Interviewer: A leucine on a strand of ubiquinone biosynthesis O-methyltransferase offers both its side chain and its backbone to our starting nanobody. Numbering runs sequentially along each chain, with no antibody scheme.

The target is: MLGLGRGGKGDIYRLTTGAESTGNQAMFRSWVYDSLILRLTARWYAEVLKRLPAGAVLLDVGIGTAGALAANAETVRCKGVRITGIDIDADYIVRARRRLEETALGAHAEVRLESVYDHRAGPYDAVYFSASFMLLPEPERALRHCTALLSPGGRIFFTQTIQQRPSRGMEWFKPMLKRLTSIDFGRVTYEDAFKAQLDAAGLSLEELTVLSRHGNRASCLAVARPRS

The starting nanobody is: EVQLLESGGGEVQPGGSLRLSCAASGFTFSNNYLSWYRQAPGKQREWVSVITSEGDTAYAESVKGRFTISRDNAKNTLYLQMSSLRAEDTAVYYCAKQDRHGGLYKLYWGQGTLVTVKP

Structure prediction before any mutation:
Amino acid sequence: MLGLGRGGKGDIYRLTTGAESTGNQAMFRSWVYDSLILRLTARWYAEVLKRLPAGAVLLDVGIGTAGALAANAETVRCKGVRITGIDIDADYIVRARRRLEETALGAHAEVRLESVYDHRAGPYDAVYFSASFMLLPEPERALRHCTALLSPGGRIFFTQTIQQRPSRGMEWFKPMLKRLTSIDFGRVTYEDAFKAQLDAAGLSLEELTVLSRHGNRASCLAVARPRS
Amino acid sequence: EVQLLESGGGEVQPGGSLRLSCAASGFTFSNNYLSWYRQAPGKQREWVSVITSEGDTAYAESVKGRFTISRDNAKNTLYLQMSSLRAEDTAVYYCAKQDRHGGLYKLYWGQGTLVTVKP
């Protein structure tokens, strides 16, 4: 029997927020930012789908509103990929369900309001973190858990922004550049820290591909596999 | 303080129906998204259904078409109408509330109500 008084217990997750709304200008900027993010994440999703065999079974961790998946509906149908999407945001899951219906993806994809830590299904040919890995409170535990959900030969995919550490000489000027933008940069993932997280979880990095670059930040696709 | 109290569980034959209720207090009920989860013996908690403050719903694939979530904001009560019950629906059912604060999410749970579908 689960315990008394659990009404106050909960799981805590961090979500990256956009710029604060300050009226019409903030609302327009948020719309432009959301449109650009969808375009990028749709492209990232396409790159992951290219690497999957026909008929692959995929766990999408942090599926959001399923916008990126839906933008790739034709590829999903043509390759016969089957997708289970999870997210802890109830609004996202309700909207994702509606979008899957609207894009006729119901035979290929389902969504669940679940944390990755509670997910017990599979096996999966691929587990995919679409810009969601850095939001997890216990990333090494999540990686070990997801590894246990993989079929033989399965892989873990990541698409996220990765930054090289700045040179010491340039650090003096970067605070001024940050003051000129209204964009909240959130937590930065450094390449060496990312590789260390994979190593600590018993994963080998199989691929690290730059998909686009802006300064010392890169949008990257990473593929990892369990060490044998 | 957030309190969620489930009721309406019991024993039922396969194909039968039950209606679960969740009495809520300690928060503004009408402004909150509410959900049902369940945990079968020896298994992990799984999501069943969610209803938004606007009344939009979503269901896990395993219960879609058989379960209906609803809310009565005047009574601060969440409902789950279960029909066409199967042995695999046997579980403790939990009402849950999602709390959003500064881009963080926290789930609050009730104590649960047991539903047993006899084989």

How do they meet?

Designer: All structures and binding effects here are computed, not measured. That leucine, target Leu113, lies against binder Trp47 and Val50, and its backbone hydrogen-bonds to binder Tyr37. CDR1 and CDR2 face the target helix carrying Ala90, Asp91 and Val94. CDR3 reaches the target's Ile88–Asp89 loop and runs along its N-terminal stretch. Each variant is compared with the incumbent, the best design so far.

Interviewer: What does Leu107→Arg in CDR3 do?

Designer: Predicted binding is weaker. The leucine makes a backbone hydrogen bond with target Gly10, and the variant has no reliable placement. Arginine could make the same bond, so that contact doesn't explain the loss.

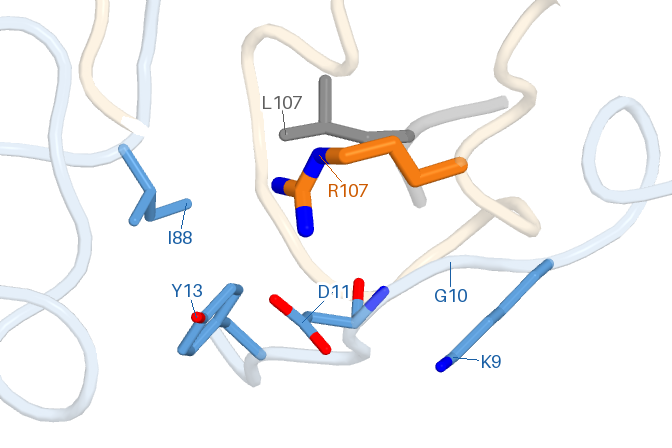
Leu107→Arg is overlaid on the incumbent's pose, with the old side chain gray, the new one orange, and target residues including Gly10 and Asp11 blue. In every panel, a dashed line is a polar contact in that particular model; the text follows the consensus of the predictions, so the two can differ.

Interviewer: And Ala58→Ser in CDR2, with Arg100→His and Lys106→Gln in CDR3?

Designer: They weaken predicted binding. In the incumbent, Ala58 touches target Val94, Arg100 forms a salt bridge with target Asp89, and Lys106 touches target Gly10. Mostly neutral histidine may forfeit the bridge, but the new pose is too uncertain to tell.

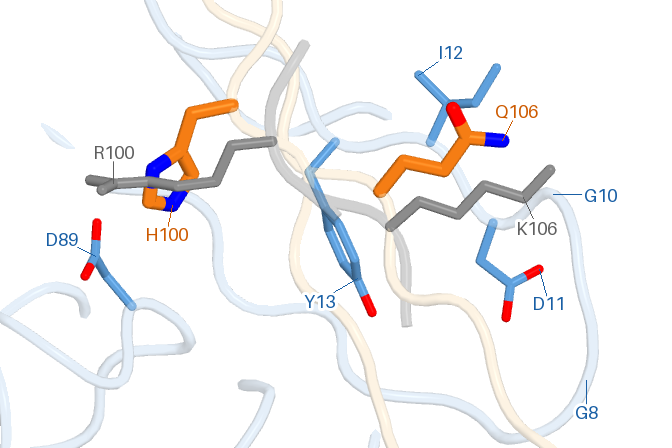
Lys106→Gln and Arg100→His appear with target Gly10, Ile12 and Asp89.

Interviewer: What about Tyr33→Thr in CDR1, plus Gln98→Val and Leu104→Tyr in CDR3?

Designer: Predicted binding comes out weaker. The original Tyr33 contacts target Ala90 and Asp91, Gln98 hydrogen-bonds to the backbone of target Ile88, and Leu104 rests on target Ile12 and Arg14. No dependable pose shows what replaces these contacts.

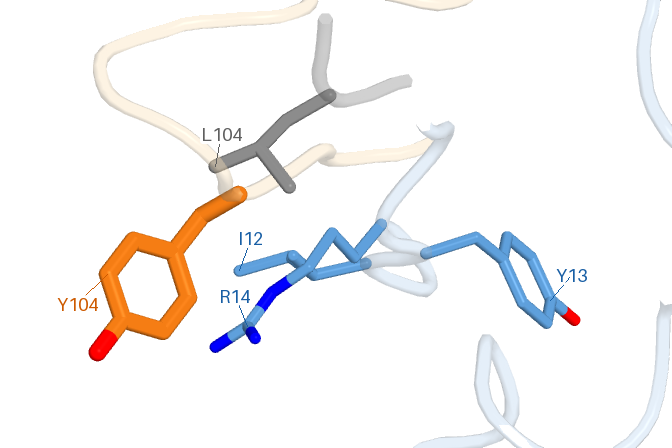
Leu104→Tyr is superimposed on the incumbent's pose beside target Ile12, Tyr13 and Arg14.

Interviewer: Suppose Gln98→Val comes with Gly103→Gln and Tyr105→Arg, all in CDR3?

Designer: Binding is predicted to be weaker. Binder Gly103 and Tyr105 pair with the backbone of target Leu15 and Tyr13, and the tyrosine also covers target Leu15, Ile88 and Asp89. Arginine may suit that partly greasy patch poorly, though the variant cannot be placed with confidence.

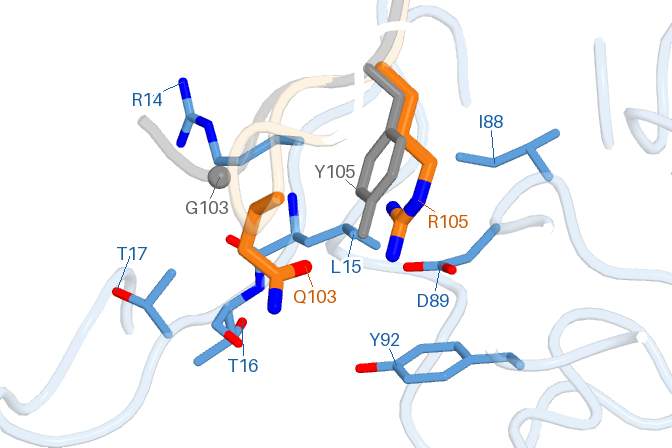
Tyr105→Arg and Gly103→Gln are laid over the incumbent's pose near target Leu15, Ile88 and Asp89.

Interviewer: How do Tyr33→Arg, Gly103→Leu and Tyr108→Thr fare?

Designer: The prediction is weaker binding. They remove the rings touching target Ala90, Asp91 and Gly8, and add bulk where glycine pairs with target Leu15. Without a trustworthy pose, the cause stays open.

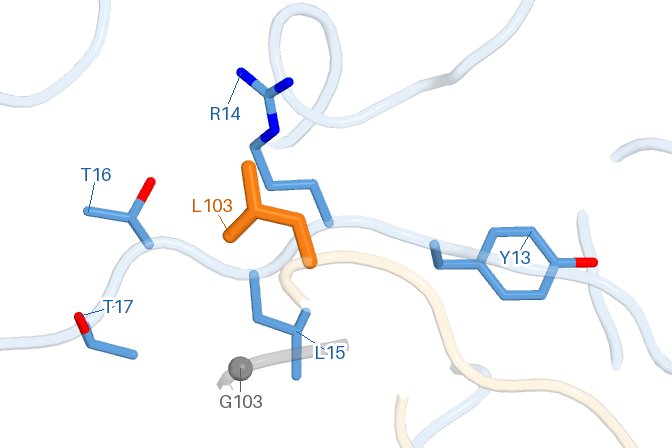
Gly103→Leu is overlaid on the incumbent's pose by target Arg14, Leu15 and Thr16.

Interviewer: What happens with Thr52→Leu in CDR2?

Designer: Predicted binding is much stronger, and this becomes the incumbent. Threonine reaches only target Val94, whereas leucine spans Ala90, Asp91 and Val94. The longer nonpolar side chain probably covers this helix face better. The pose shifts, giving binder Arg100 a salt bridge to target Asp91 while some packing on the target's N-terminal stretch disappears.

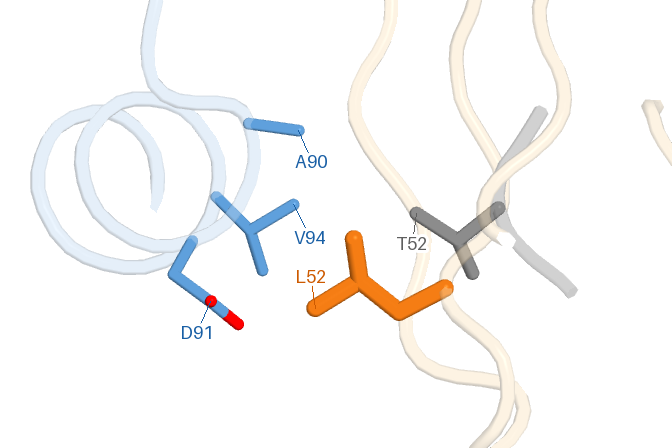
Thr52→Leu is shown against target Ala90, Asp91 and Val94.

Interviewer: And Tyr33→Ile on that background?

Designer: It gives weaker predicted binding. The pose moves, and isoleucine keeps target Ala90 but loses the tyrosine's packing and hydrogen bond with Asp91. Apparently nothing in this variant compensates.

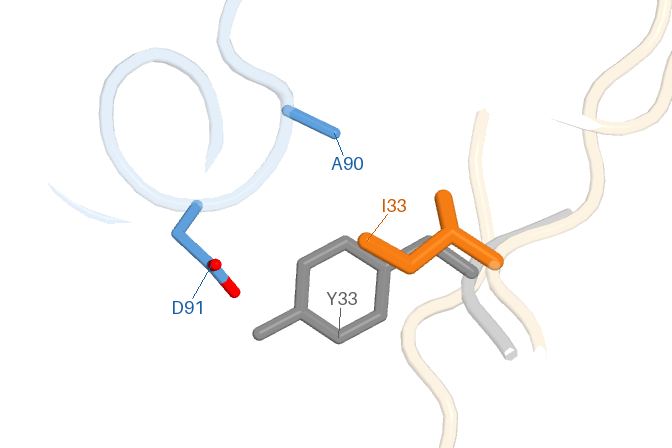
Tyr33→Ile appears beside target Ala90 and Asp91.

Interviewer: What of Ala58→Val, Leu104→Thr and Leu107→Ile?

Designer: Predicted binding is far weaker. Valine adds target Ile93 to alanine's contacts with Val94 and Arg97, but binder position 104 loses its hold on target Leu2, and position 107 stays marginal. In the shifted pose, binder Tyr33 and Arg100 lose their packing and salt bridge with target Asp91, binder Trp47 leaves target Ile93, and binder Glu61 nears the like-charged target Glu110. No single change can be blamed.

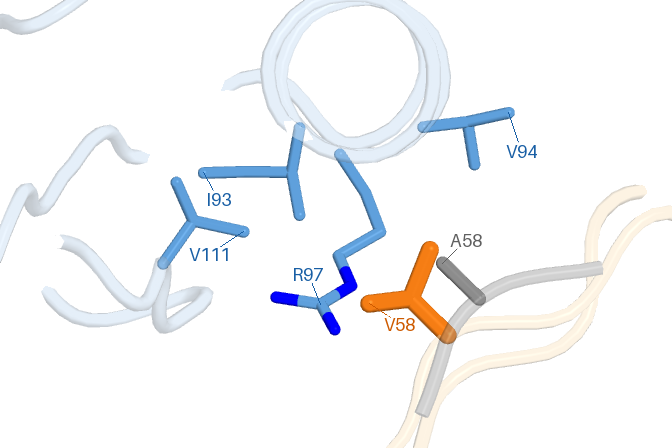
Ala58→Val is drawn among target Ile93, Val94, Arg97 and Val111.

Interviewer: How does Leu107→Arg behave with Leu52 present?

Designer: Much weaker binding is predicted. Leucine only grazes target Gly7, Gly8 and Gly10. Arginine gains a backbone hydrogen bond to target Asp11, but binder Arg100 loses its bridge to target Asp91, possibly a poor trade.

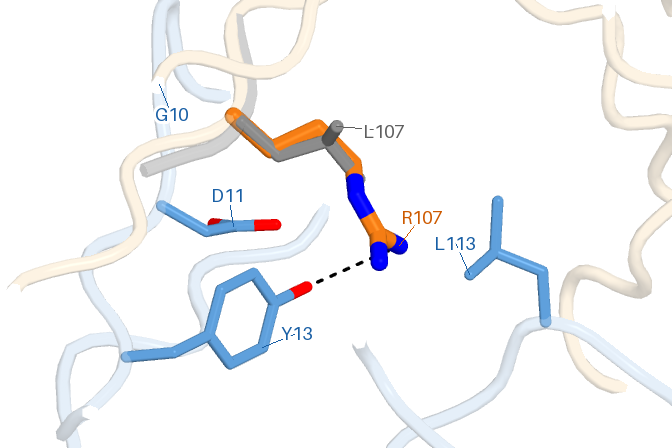
Leu107→Arg is shown with target Gly10, Asp11, Tyr13 and Leu113.

Interviewer: What about Arg100→Lys, His101→Arg and Tyr105→Leu in CDR3?

Designer: Predicted binding is stronger, so all three carry forward. Lys100 bridges to target Asp89 instead of Asp91 and touches Leu15 instead of Thr22. Binder Leu105 gives up tyrosine's hydrogen bond to target Asp89, keeps the packing there and on Ile88, and adds Tyr13 and Leu15, with a backbone bond to Tyr13. Neither residue at binder position 101 makes a lasting contact. Better nonpolar fit beside a salt bridge may explain the gain, but the credit cannot be divided.

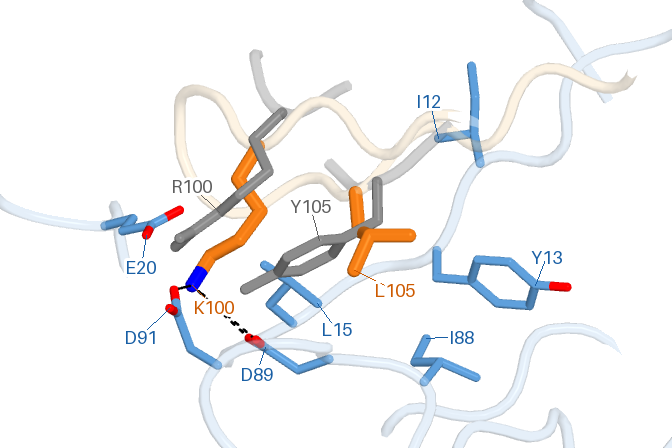
Tyr105→Leu and Arg100→Lys appear with target Tyr13, Leu15, Ile88 and Asp89.

Interviewer: And Ala58→Tyr, Leu104→Gln and Leu105→Lys?

Designer: They make predicted binding far weaker, with no credible pose. Tyrosine may crowd target Val94 where alanine fits, while polar side chains replace the leucines lying on target Ile12, Leu15 and Ile88.

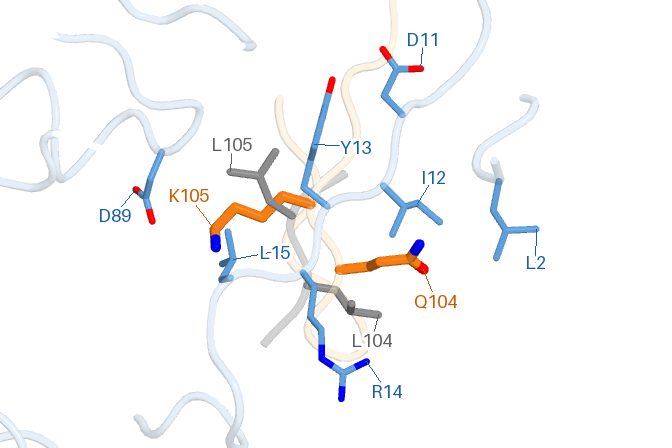
Leu105→Lys and Leu104→Gln are superimposed on the incumbent's pose near target Ile12, Tyr13, Leu15 and Asp89.

Interviewer: What follows from Leu52→Tyr and Asp56→Glu in CDR2, with Lys100→Arg?

Designer: Binding is predicted to be much weaker. The charges that pair with target Arg98 and Asp89 survive, but their reach differs, and a ring may not fit leucine's place on the helix. That is conjecture, since the variant's placement is unresolved.

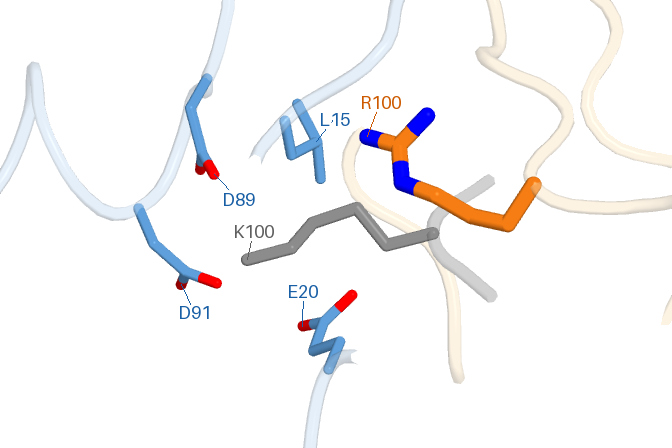
Lys100→Arg is overlaid on the incumbent's pose with target Leu15, Glu20, Asp89 and Asp91.

Interviewer: What does Leu104→Tyr do alone?

Designer: Predicted binding is essentially unchanged, and the incumbent stays. Tyrosine lies against target Ile12 and Arg14 just as leucine does, with no new partner.

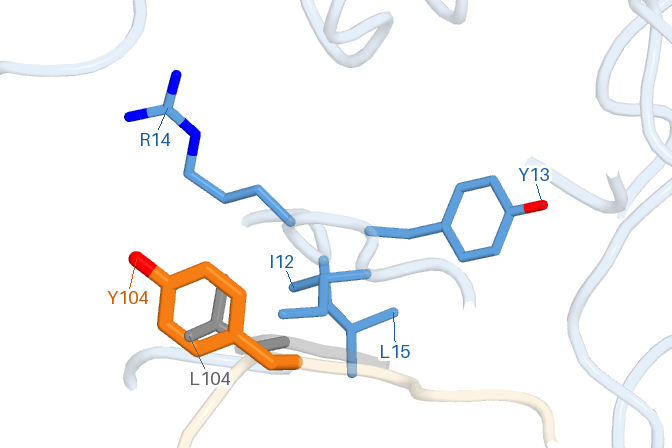
Leu104→Tyr is shown beside target Ile12 and Arg14.

Interviewer: And restoring starting residues through Leu52→Thr, Lys100→Arg and Leu105→Tyr?

Designer: Predicted binding becomes far weaker. Thr52 retains target Val94 but loses Ala90 and Asp91. Binder Arg100 keeps the bridge to target Asp89 without touching Leu15, and binder Tyr105 no longer rests on that aspartate. This suggests that packing matters beyond the charge pair.

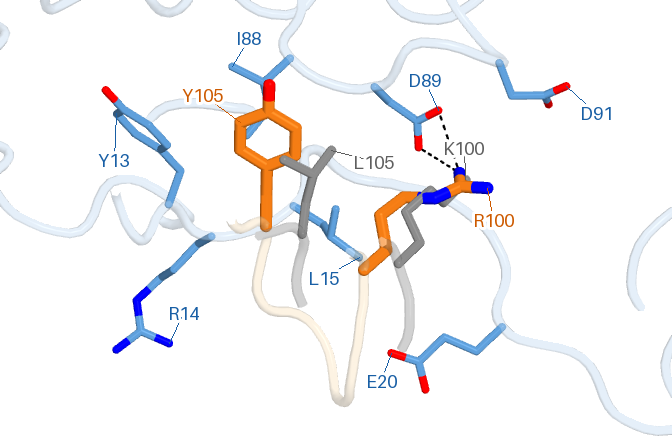
Leu105→Tyr and Lys100→Arg are drawn with target Tyr13, Leu15, Ile88 and Asp89.

Interviewer: How about Val50→Tyr and Leu52→Gly in CDR2, with Tyr108→Asn in CDR3?

Designer: Much weaker predicted binding results, and no convincing pose emerges. Glycine removes the side chain covering the target helix, and tyrosine may be too large for valine's place against target Leu113. Binder Tyr108 only brushes target Lys9 beforehand.

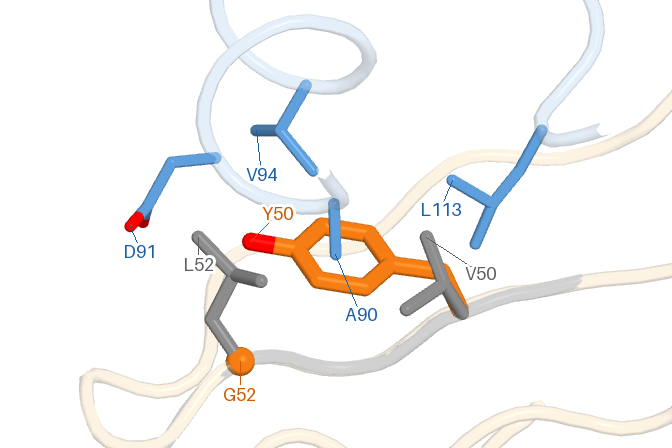
Val50→Tyr and Leu52→Gly are laid over the incumbent's pose by target Ala90, Asp91, Val94 and Leu113.

Interviewer: What do Tyr33→Thr, Gln98→Val and Leu104→Tyr do on the present incumbent?

Designer: Here predicted binding is stronger, and the variant takes over. The pose shifts, and Tyr104 lies on target Tyr117, Pro137 and Glu138, hydrogen-bonding to the glutamate, whereas leucine sits on Ile12 and Arg14. Binder Val98 trades glutamine's hydrogen bonds to the backbone of target Ile88 and Ala90 for packing on Leu113. Binder Thr33 merely skims target Ala90, where tyrosine covers Ala90 and Asp91.

Backbone pairing with target Tyr13 and Asp11 disappears, while binder Ala58, Lys100 and Leu105 gain target Arg97, Ile88 and Glu114, respectively. The same changes weaken predicted binding in the starting design, so the intervening ones probably make this arrangement accessible.

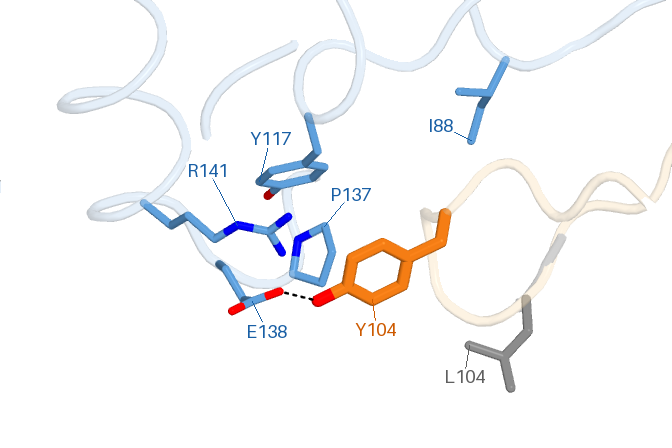
Leu104→Tyr is shown with the old binder laid onto the new pose, near target Tyr117, Pro137 and Glu138.

Interviewer: And Glu54→Phe and Gly55→Ala in CDR2, with Gly102→Pro in CDR3?

Designer: Predicted binding is far weaker. In the incumbent, Glu54 sits near the like-charged target Asp91, Gly55 has no stable contact, and Gly102 scarcely reaches target Pro137. Replacing glycines may strain the loops and outweigh any relief of repulsion, but there is no reliable pose to confirm it.

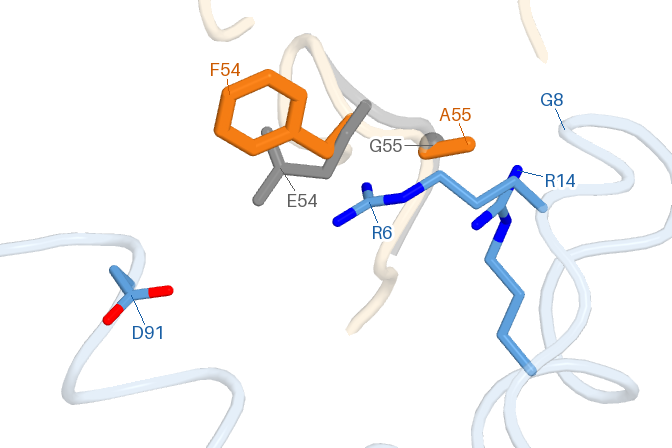
Glu54→Phe and Gly55→Ala are overlaid on the incumbent's pose with target Arg6, Gly8, Arg14 and Asp91.

Interviewer: Which design is best overall?

Designer: The one carrying Tyr33→Thr, Thr52→Leu, Gln98→Val, Arg100→Lys, His101→Arg, Leu104→Tyr and Tyr105→Leu. Its predicted binding is much stronger than the starting design's, and its interface is modelled with confidence.

Its sequence is: EVQLLESGGGEVQPGGSLRLSCAASGFTFSNNTLSWYRQAPGKQREWVSVILSEGDTAYAESVKGRFTISRDNAKNTLYLQMSSLRAEDTAVYYCAKVDKRGGYLKLYWGQGTLVTVKP

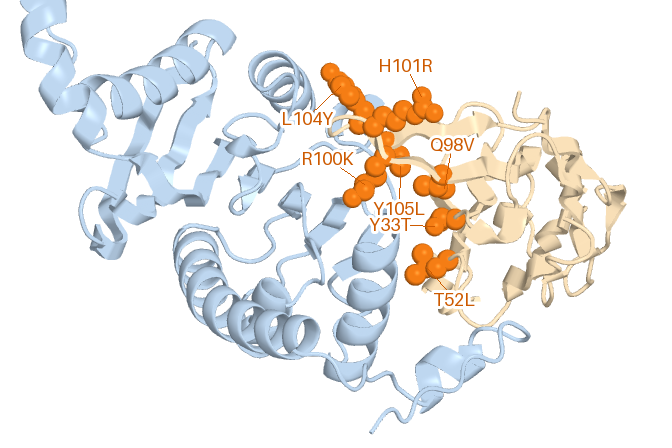
The whole final complex shows the target in pale blue and the binder in pale orange, with side chains that differ from the start as orange spheres.

Interviewer: So what does this target want from a binder?

Designer: The predictions favor nonpolar cover of its helix and neighboring strand. The clearest case is leucine at binder position 52, across target Ala90, Asp91 and Val94, with small Ala58 farther along. Binder Trp47, Val50, Val98 and Leu105 surround target Leu113, while binder Tyr37 holds its backbone.

Around that core, the favored design pairs binder Lys100, Glu61 and Lys64 with target Asp89, Arg97 and Glu101, respectively, and binder Tyr104 with target Glu138. The choices at positions 98, 100, 104 and 105 are supported only in combination, and the framework contacts are never varied.

The predictions argue against arginine at binder position 107. Less directly, they disfavor positive charge at 105, bulky rings at 50, 52 or 58, shrinking Leu52, and replacing the loop glycines at 55, 102 or 103. They support giving up Tyr33 only alongside changes that supply other contacts.